The target is a DUF4783 domain-containing protein from Cytophagales.

Target sequence: MFKIKHLFYGLVLFFAASNAIAQNGAALNNIQEAIKIGSSRELAKYLSNNVEINFDNESAIYSQNQAEFVLKEFFMKYPPRDFQVSHQGSSSKGQLRYAIGKYICEDTSFVVLIRMKNIDGEYIVINLTFNKE

Starting nanobody (VHH), numbered sequentially along the chain: QVQLQESGGGLVQAGGSLRLSCAASERTFSTYDMGWFRQAPGREREFLAQIDARDGDTYYAESVKDRTTISRDNAKNTVYLEMNNLNADDTGIYFCAAGRGILLTFNKGNRYWGQGTQVTVSS

The predicted pose of the binder on its target:
């Protein structure tokens, strides 16, 4: 099937060229969607086992399981209507990446910072900061 | 209290480079993270790059990372911005900023701004 062969060749080339980009983009996209739907369970999959979470200048370090519970409480108190990443960047060596987004609730909004570290080829969230606007 | 002085703006040809300087007092330079923003006509101020006071780590907006370098000269208390391969979309007022927190583009409180320097890219 020649059309599948052309698509298959394209996929192979894109695998080689876009593997790192797709993995990075897929992780951030999945994190953004998890926050947008308020799913602490899905979000926790991307968290470090020692993730720092800051809620309006109250910061603590959590295990992944504990982070899931505190994020569940946050999402229940402030159900998201929308979350959009508006800005992202990286450190000079590419080991750290950040994304900044607007978290919109019914009566308030937050600016959210997501900081990720590249660990063994995967981006893992090491910090989440929610600052009420 | 905190004074930041940008220089190096002006007219640049498309495909060319800019080199901006931001001078500060020794106390400001050793105390605050410093960075660069720009503002095109009709747009909000856009983060470009930051260099941290303590560890010298640099951070870049993804949109300009491939062609932008921020650096510091501790002897001159000066932070530099270099940007290559300019195009018309790089036209705007470039601002030096100083502040504390994780990232200047995230922690908006206690940020100090220079007067800005105009960069105009001709096609």

Nothing here is measured: every structure and every effect on binding is a computational prediction.

## Variant 1: position 59

The substitution p.Tyr59Leu replaces a CDR2 tyrosine that rests against the target's Ser91. It is predicted to be strongly deleterious, and the starting design remains the template. No reliable binding mode emerges, so there are no new contacts to inspect. Branched leucine may fit this spot poorly, but the loss of so modest a contact does not explain so large an effect.

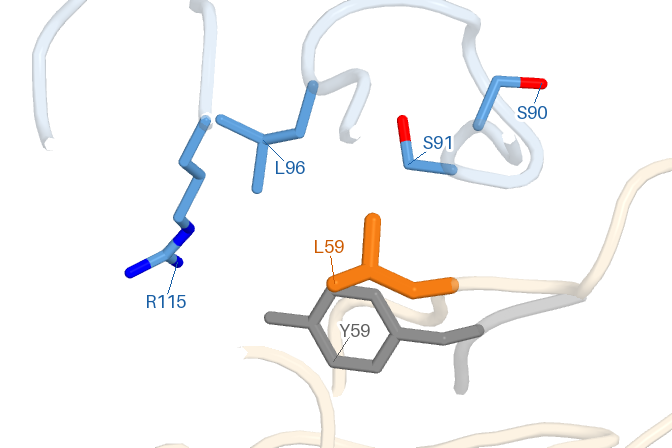
Close-up of p.Tyr59Leu, with the old side chain in gray, the new one in orange and the target's Ser90, Ser91, Leu96 and Arg115 in blue. Dashes in these pictures mark polar contacts in a single prediction; some don't hold up in repeat predictions, and the text doesn't count them.

## Variant 2: positions 103 and 106

In CDR3, p.Leu103Phe/p.Phe106Tyr alters two hydrophobic residues. Leu103 lies against the target's Tyr98, while Phe106 covers a strand surface formed by Ile100, Val111, Val112, Leu113, Thr129 and Asn131. The variant is expected to be a much weaker binder and is dropped. It cannot be placed on the target with confidence. Both side chains grow, so crowding is plausible, though this variant alone cannot tell us which is responsible.

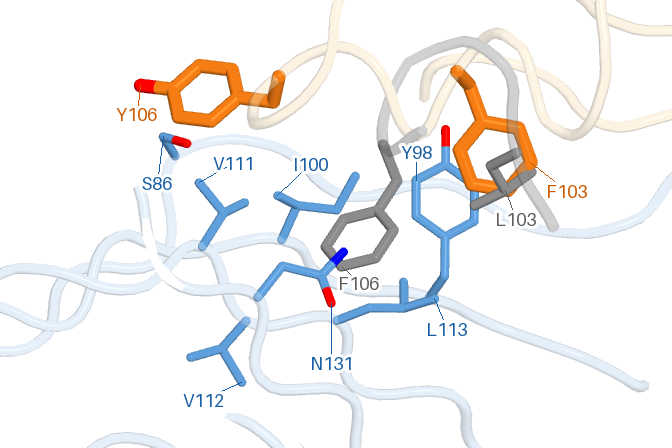
The p.Leu103Phe/p.Phe106Tyr variant laid onto the template's pose, near target residues including Tyr98, Ile100, Leu113 and Asn131.

## Variant 3: positions 58, 59 and 106

With p.Thr58Glu/p.Tyr59Lys/p.Phe106Glu, three positions become charged. Thr58 in CDR2 hydrogen-bonds to the target's Ser92, in part backbone to backbone; Tyr59 touches Ser91, and Phe106 occupies the patch around Ile100.

The combination is predicted to be neutral, and the template stays. However, the nanobody now docks differently: Glu58 and Lys59 find no lasting partner, and Glu106 only grazes the target's Asn30. The result therefore describes another binding mode, and is no evidence that the original site accepts these charges.

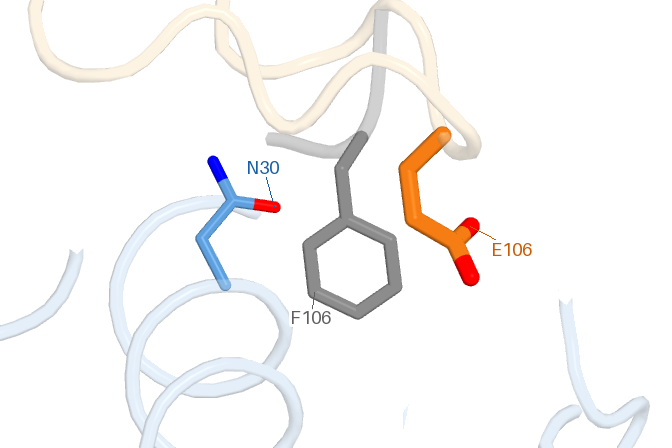
Close-up of p.Phe106Glu beside the target's Asn30, with the old binder laid onto the new pose.

## Variant 4: position 106

On its own, p.Phe106Tyr adds a hydroxyl to the ring that sits among the target's Ile100, Val111, Leu113 and their neighbours. Affinity is expected to stay about the same, and the substitution is not kept.

Tyr106 still packs against Ile100, Val111, Leu113 and Thr129, though no longer Val112. It hydrogen-bonds to Asn131 and the backbone of Val111 and Thr129, and the binder's Tyr59 picks up Leu96. The new bonds may only repay the cost of taking a hydroxyl out of water. This result also points to Phe103, alone or together with Tyr106, as the trouble in variant 2.

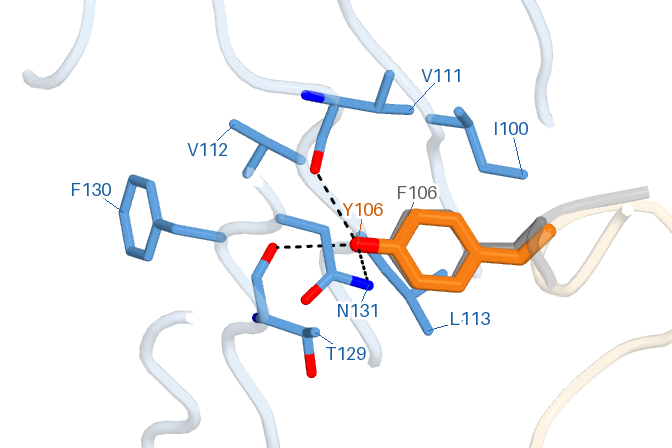
Close-up of p.Phe106Tyr with target residues including Ile100, Val111, Leu113, Thr129 and Asn131.

## Variant 5: positions 58 and 59

Two CDR2 side chains shrink in p.Thr58Ala/p.Tyr59Thr: the threonine bonded to the target's Ser92 and the tyrosine on Ser91. The pair is predicted to be beneficial, and this variant becomes the template.

Ala58 keeps the backbone hydrogen bond to Ser92 while giving up the other bond to that serine. Thr59 packs against Tyr98 instead of Ser91, and the binder's Ile102 loses touch with Leu113. The backbone pairing seems to be what matters at 58, and reaching Tyr98 may help, but neither substitution is tested alone.

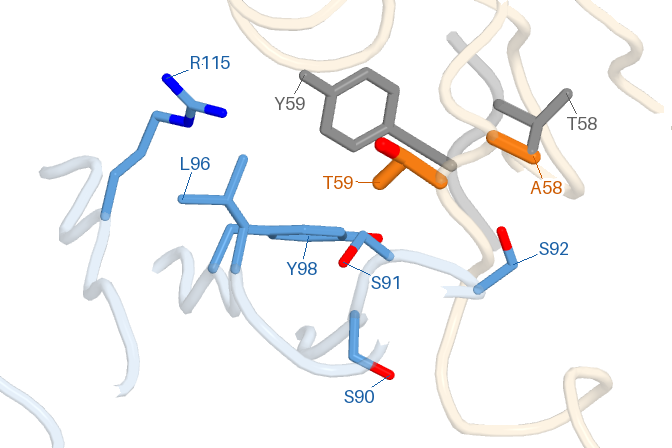
Close-up of p.Thr58Ala/p.Tyr59Thr with target residues including Ser91, Ser92 and Tyr98.

## Variant 6: positions 57, 103 and 106

Next comes p.Asp57Leu/p.Leu103Met/p.Phe106Ile. Asp57 in CDR2 only brushes the target's Ser91, Ser92 and Lys93, Leu103 contacts Tyr98, and Phe106 fills the Ile100 patch. The result is a predicted loss, so the template is unchanged.

The nanobody shifts to a different pose, with Leu57 against the target's Arg41, Met103 against Glu42 and Ile106 without a stable contact. Isoleucine may be a poor stand-in for a flat ring, although any of the three substitutions could drive the move.

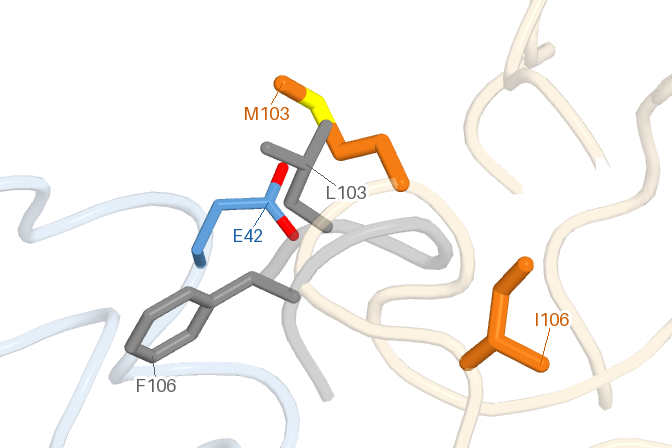
Close-up of p.Leu103Met/p.Phe106Ile with the target's Glu42, the old binder laid onto the new pose.

## Variant 7: position 106

The single substitution p.Phe106Trp enlarges the ring lying on the target's Ile100, Leu113 and Thr129. It is expected to reduce affinity sharply and is set aside. No convincing complex is found. Perhaps the indole cannot settle onto the patch with the nanobody held as it is in this template.

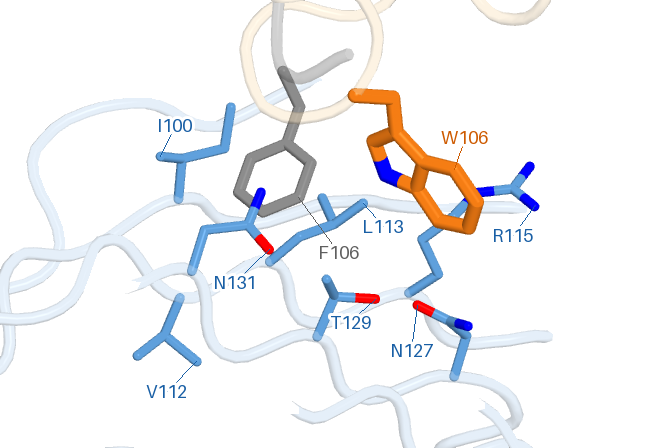
The p.Phe106Trp variant laid onto the template's pose, near target residues including Ile100, Leu113, Thr129 and Asn131.

## Variant 8: positions 102 and 106

In p.Ile102Thr/p.Phe106Leu, the CDR3 isoleucine against the target's Arg115 becomes smaller and more polar, and the residue over Ile100 and Leu113 loses its ring. A large loss is predicted, and the template stands. The binding mode is again uncertain. Both substitutions remove nonpolar surface, which may leave CDR3 too little grip on the strands.

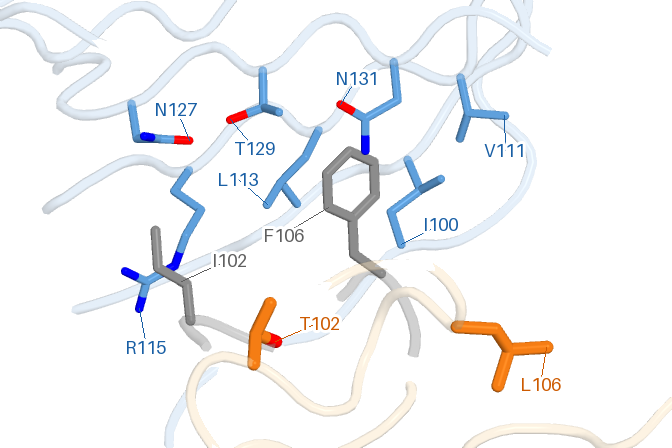
The p.Ile102Thr/p.Phe106Leu variant laid onto the template's pose, near target residues including Ile100, Leu113 and Arg115.

## Variant 9: positions 59, 102 and 105

The substitutions p.Thr59Met/p.Ile102Phe/p.Thr105Val span both loops. Thr59 contacts the target's Tyr98, Ile102 contacts Arg115, and Thr105 in CDR3 skims Ile100. Together they are expected to enhance affinity greatly, and all three enter the template.

Met59 lies across Ser90, Ser91 and Tyr98. Phe102 packs against both Leu113 and Arg115, Val105 lightly touches Tyr98 and Ile100, and the binder's framework Lys65 gains contact with Ser92. Flexible methionine can follow a shallow surface, and an aromatic ring suits both leucine and the long arginine side chain. Fuller nonpolar coverage probably explains the improvement, but the credit is shared.

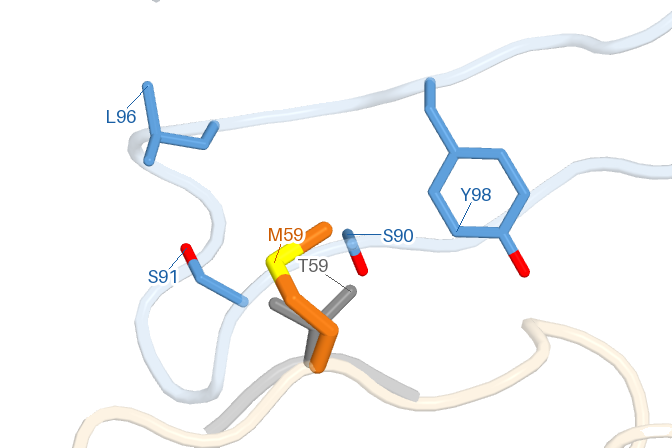
Close-up of p.Thr59Met with the target's Ser90, Ser91, Leu96 and Tyr98.

## Variant 10: positions 59, 102 and 108

Here p.Met59Tyr/p.Phe102Ile/p.Lys108Gly restores two starting residues and removes a CDR3 lysine that has no steady partner on the target. Met59 spans Ser90, Ser91 and Tyr98, and Phe102 covers Leu113 and Arg115. A much weaker binder is expected, and none of the three is kept.

Tyr59 holds only Ser91. Ile102 still reaches Leu113 and Arg115, Gly108 stays clear of the target, and Val105 settles more closely against Tyr98 and Ile100. The reduced reach at 59 is the clearest loss, although a smaller residue at 102 or a glycine-loosened loop could contribute.

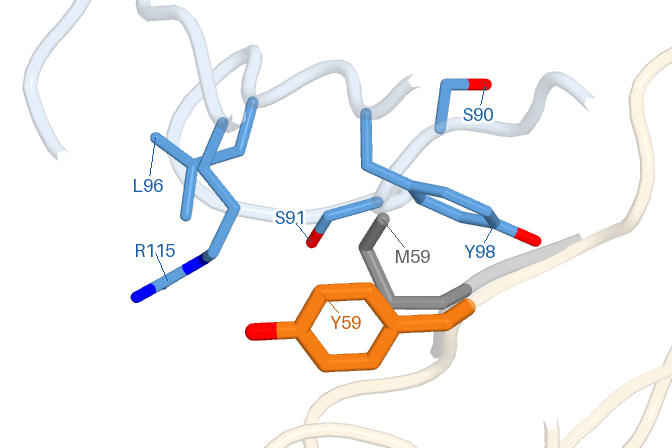
Close-up of p.Met59Tyr with target residues including Ser90, Ser91 and Tyr98.

## Variant 11: positions 102 and 106

With p.Phe102Leu/p.Phe106Tyr, both phenylalanines change: one on the target's Leu113 and Arg115, the other now on Ile100, Val111, Leu113, Thr129 and Asn131. The pair is predicted to be highly deleterious and is discarded. No dependable pose results. Since Tyr106 is tolerated in variant 4, suspicion falls on losing the ring at 102, though that comparison involves a different template.

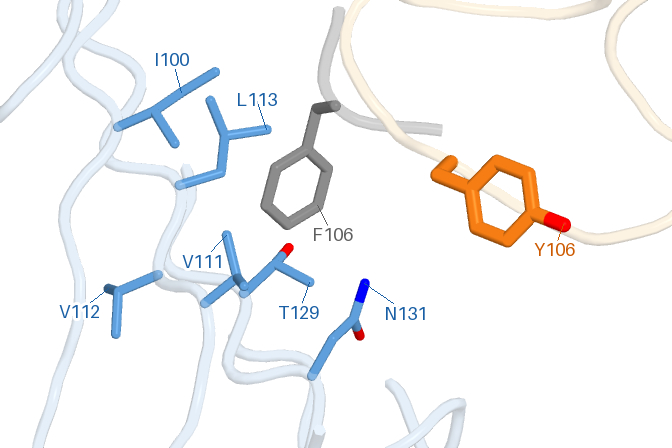
Close-up of p.Phe106Tyr, with the variant laid onto the template's pose near target residues including Ile100, Val111, Thr129 and Asn131.

## Variant 12: positions 102 and 106

In p.Phe102Trp/p.Phe106His, the ring against the target's Leu113 and Arg115 grows, while the one over Ile100 becomes smaller and more polar. Affinity is expected to fall steeply, leaving the template in place. The complex is too uncertain to read contacts from. Histidine may suit the largely nonpolar patch poorly, or Trp102 may crowd its neighbours.

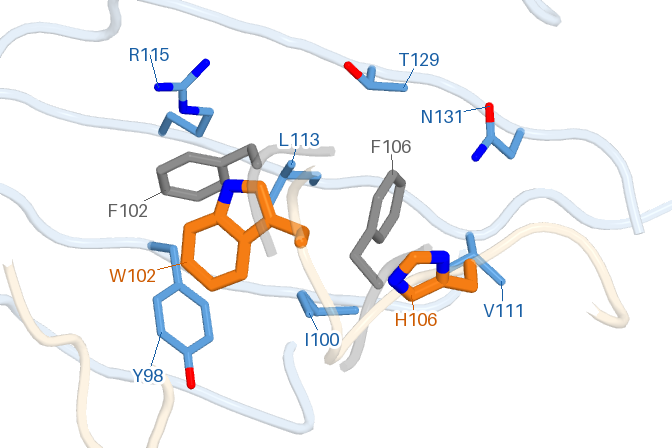
The p.Phe102Trp/p.Phe106His variant laid onto the template's pose, near target residues including Ile100, Leu113 and Arg115.

## Variant 13: positions 59 and 105

The pair p.Met59Tyr/p.Val105Thr reverts the methionine on the target's Ser90, Ser91 and Tyr98, and the valine that brushes Tyr98 and Ile100. This gives a large predicted loss and is not carried forward.

Tyr59 contacts Ser91 and Leu96, and Thr105 only skims Ile100, so neither touches Tyr98. Phe102 is evidently not enough to preserve the advantage of variant 9. Together with variant 10, this suggests that Met59 matters, though it is never changed alone.

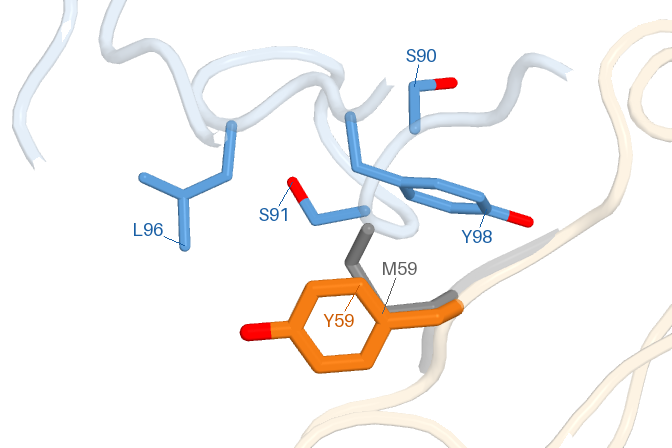
Close-up of p.Met59Tyr with the target's Ser90, Ser91, Leu96 and Tyr98.

## Variant 14: positions 102 and 106

The substitutions p.Phe102Tyr/p.Phe106Gly add a hydroxyl to the ring on the target's Leu113 and Arg115 and remove the side chain covering the Ile100 patch. They are predicted to be severely deleterious, and the template is retained. There is no trustworthy docking arrangement. Glycine would leave the patch bare and loosen the loop, so little can be concluded about Tyr102.

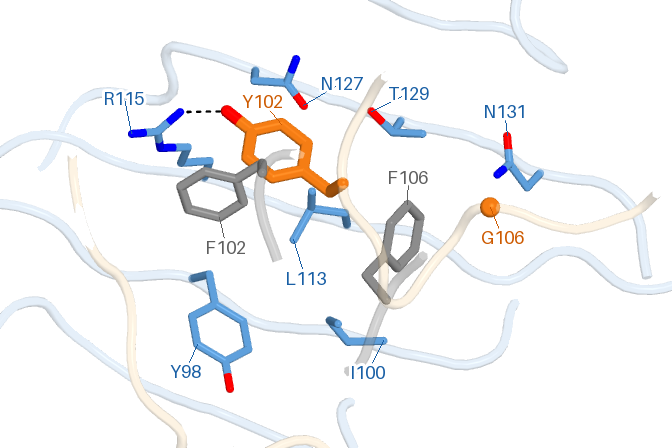
Close-up of p.Phe102Tyr/p.Phe106Gly with target residues including Ile100, Leu113, Arg115 and Thr129.

## Variant 15: position 106

Now p.Phe106Trp is made in the template carrying Met59, Phe102 and Val105, where Phe106 touches the target's Ile100, Val111, Leu113, Thr129 and Asn131. It brings a predicted gain and is adopted.

Trp106 packs against Ile100, Val111, Val112, Leu113 and Thr129, gaining Val112 and giving up Asn131. Elsewhere, the binder's Phe47 and Val105 pack against Tyr98, and its Glu62 hydrogen-bonds to the Ser90 backbone. The same substitution is a large predicted loss in variant 7, so its effect depends on the residues introduced in variant 9. They may steady the nanobody in a position where the broader ring fits.

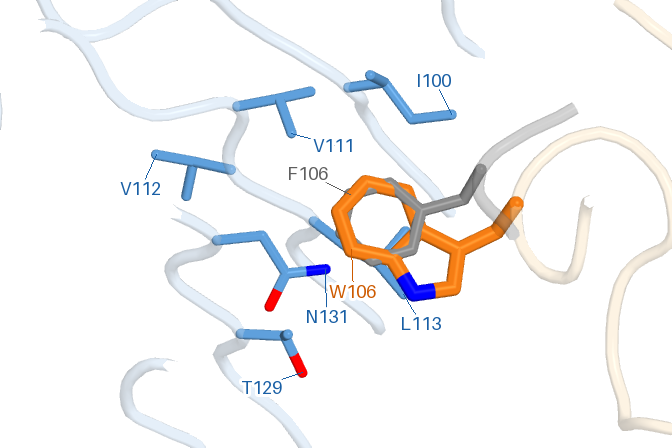
Close-up of p.Phe106Trp with the target's Ile100, Val111, Val112, Leu113, Thr129 and Asn131.

## The resulting design

The best design overall is variant 15, which differs from the start by p.Thr58Ala/p.Tyr59Met/p.Ile102Phe/p.Thr105Val/p.Phe106Trp. Its interface is modelled with confidence, and it is expected to be a much stronger binder than the starting nanobody.

Final sequence: QVQLQESGGGLVQAGGSLRLSCAASERTFSTYDMGWFRQAPGREREFLAQIDARDGDAMYAESVKDRTTISRDNAKNTVYLEMNNLNADDTGIYFCAAGRGFLLVWNKGNRYWGQGTQVTVSS

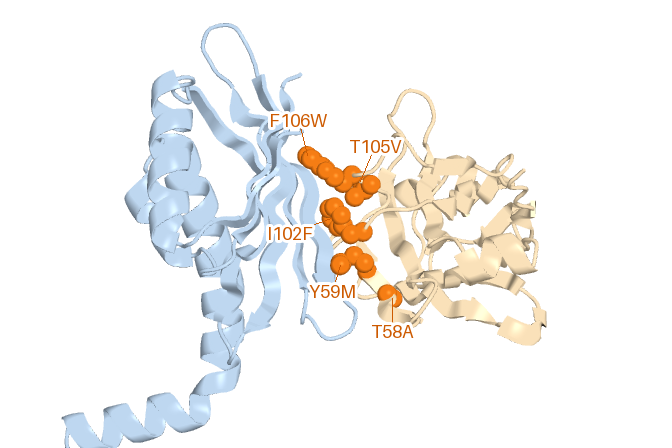
The whole final complex, with the target in pale blue, the binder in pale orange and the side chains that differ from the start as orange spheres.

## What the predictions favor

The predictions favor a binder that pairs with a target strand and covers the neighbouring surface with nonpolar side chains. The binder's Ala58, Tyr60 and Glu62 make backbone hydrogen bonds to the target's Ser92, Ser90 and Gln88, respectively, and Glu62 and Lys65 add polar contacts around Ser90. A small side chain suffices at 58. At 59, the best designs use flexible methionine to reach the target's Tyr98, which the binder's Phe47, Leu103 and Val105 also contact.

In CDR3, the preferred residues are phenylalanine at 102, against the target's Leu113 and Arg115, and a large aromatic at 106, over Ile100, Val111, Val112, Leu113 and Thr129. Tryptophan does best at 106, but only in the template with Met59, Phe102 and Val105.

The predictions argue against leucine at 59 or a return to tyrosine there. With less certainty, because these changes come in combination, they also disfavor replacing Leu103 or Phe102, and putting small, aliphatic or strongly polar residues at 106.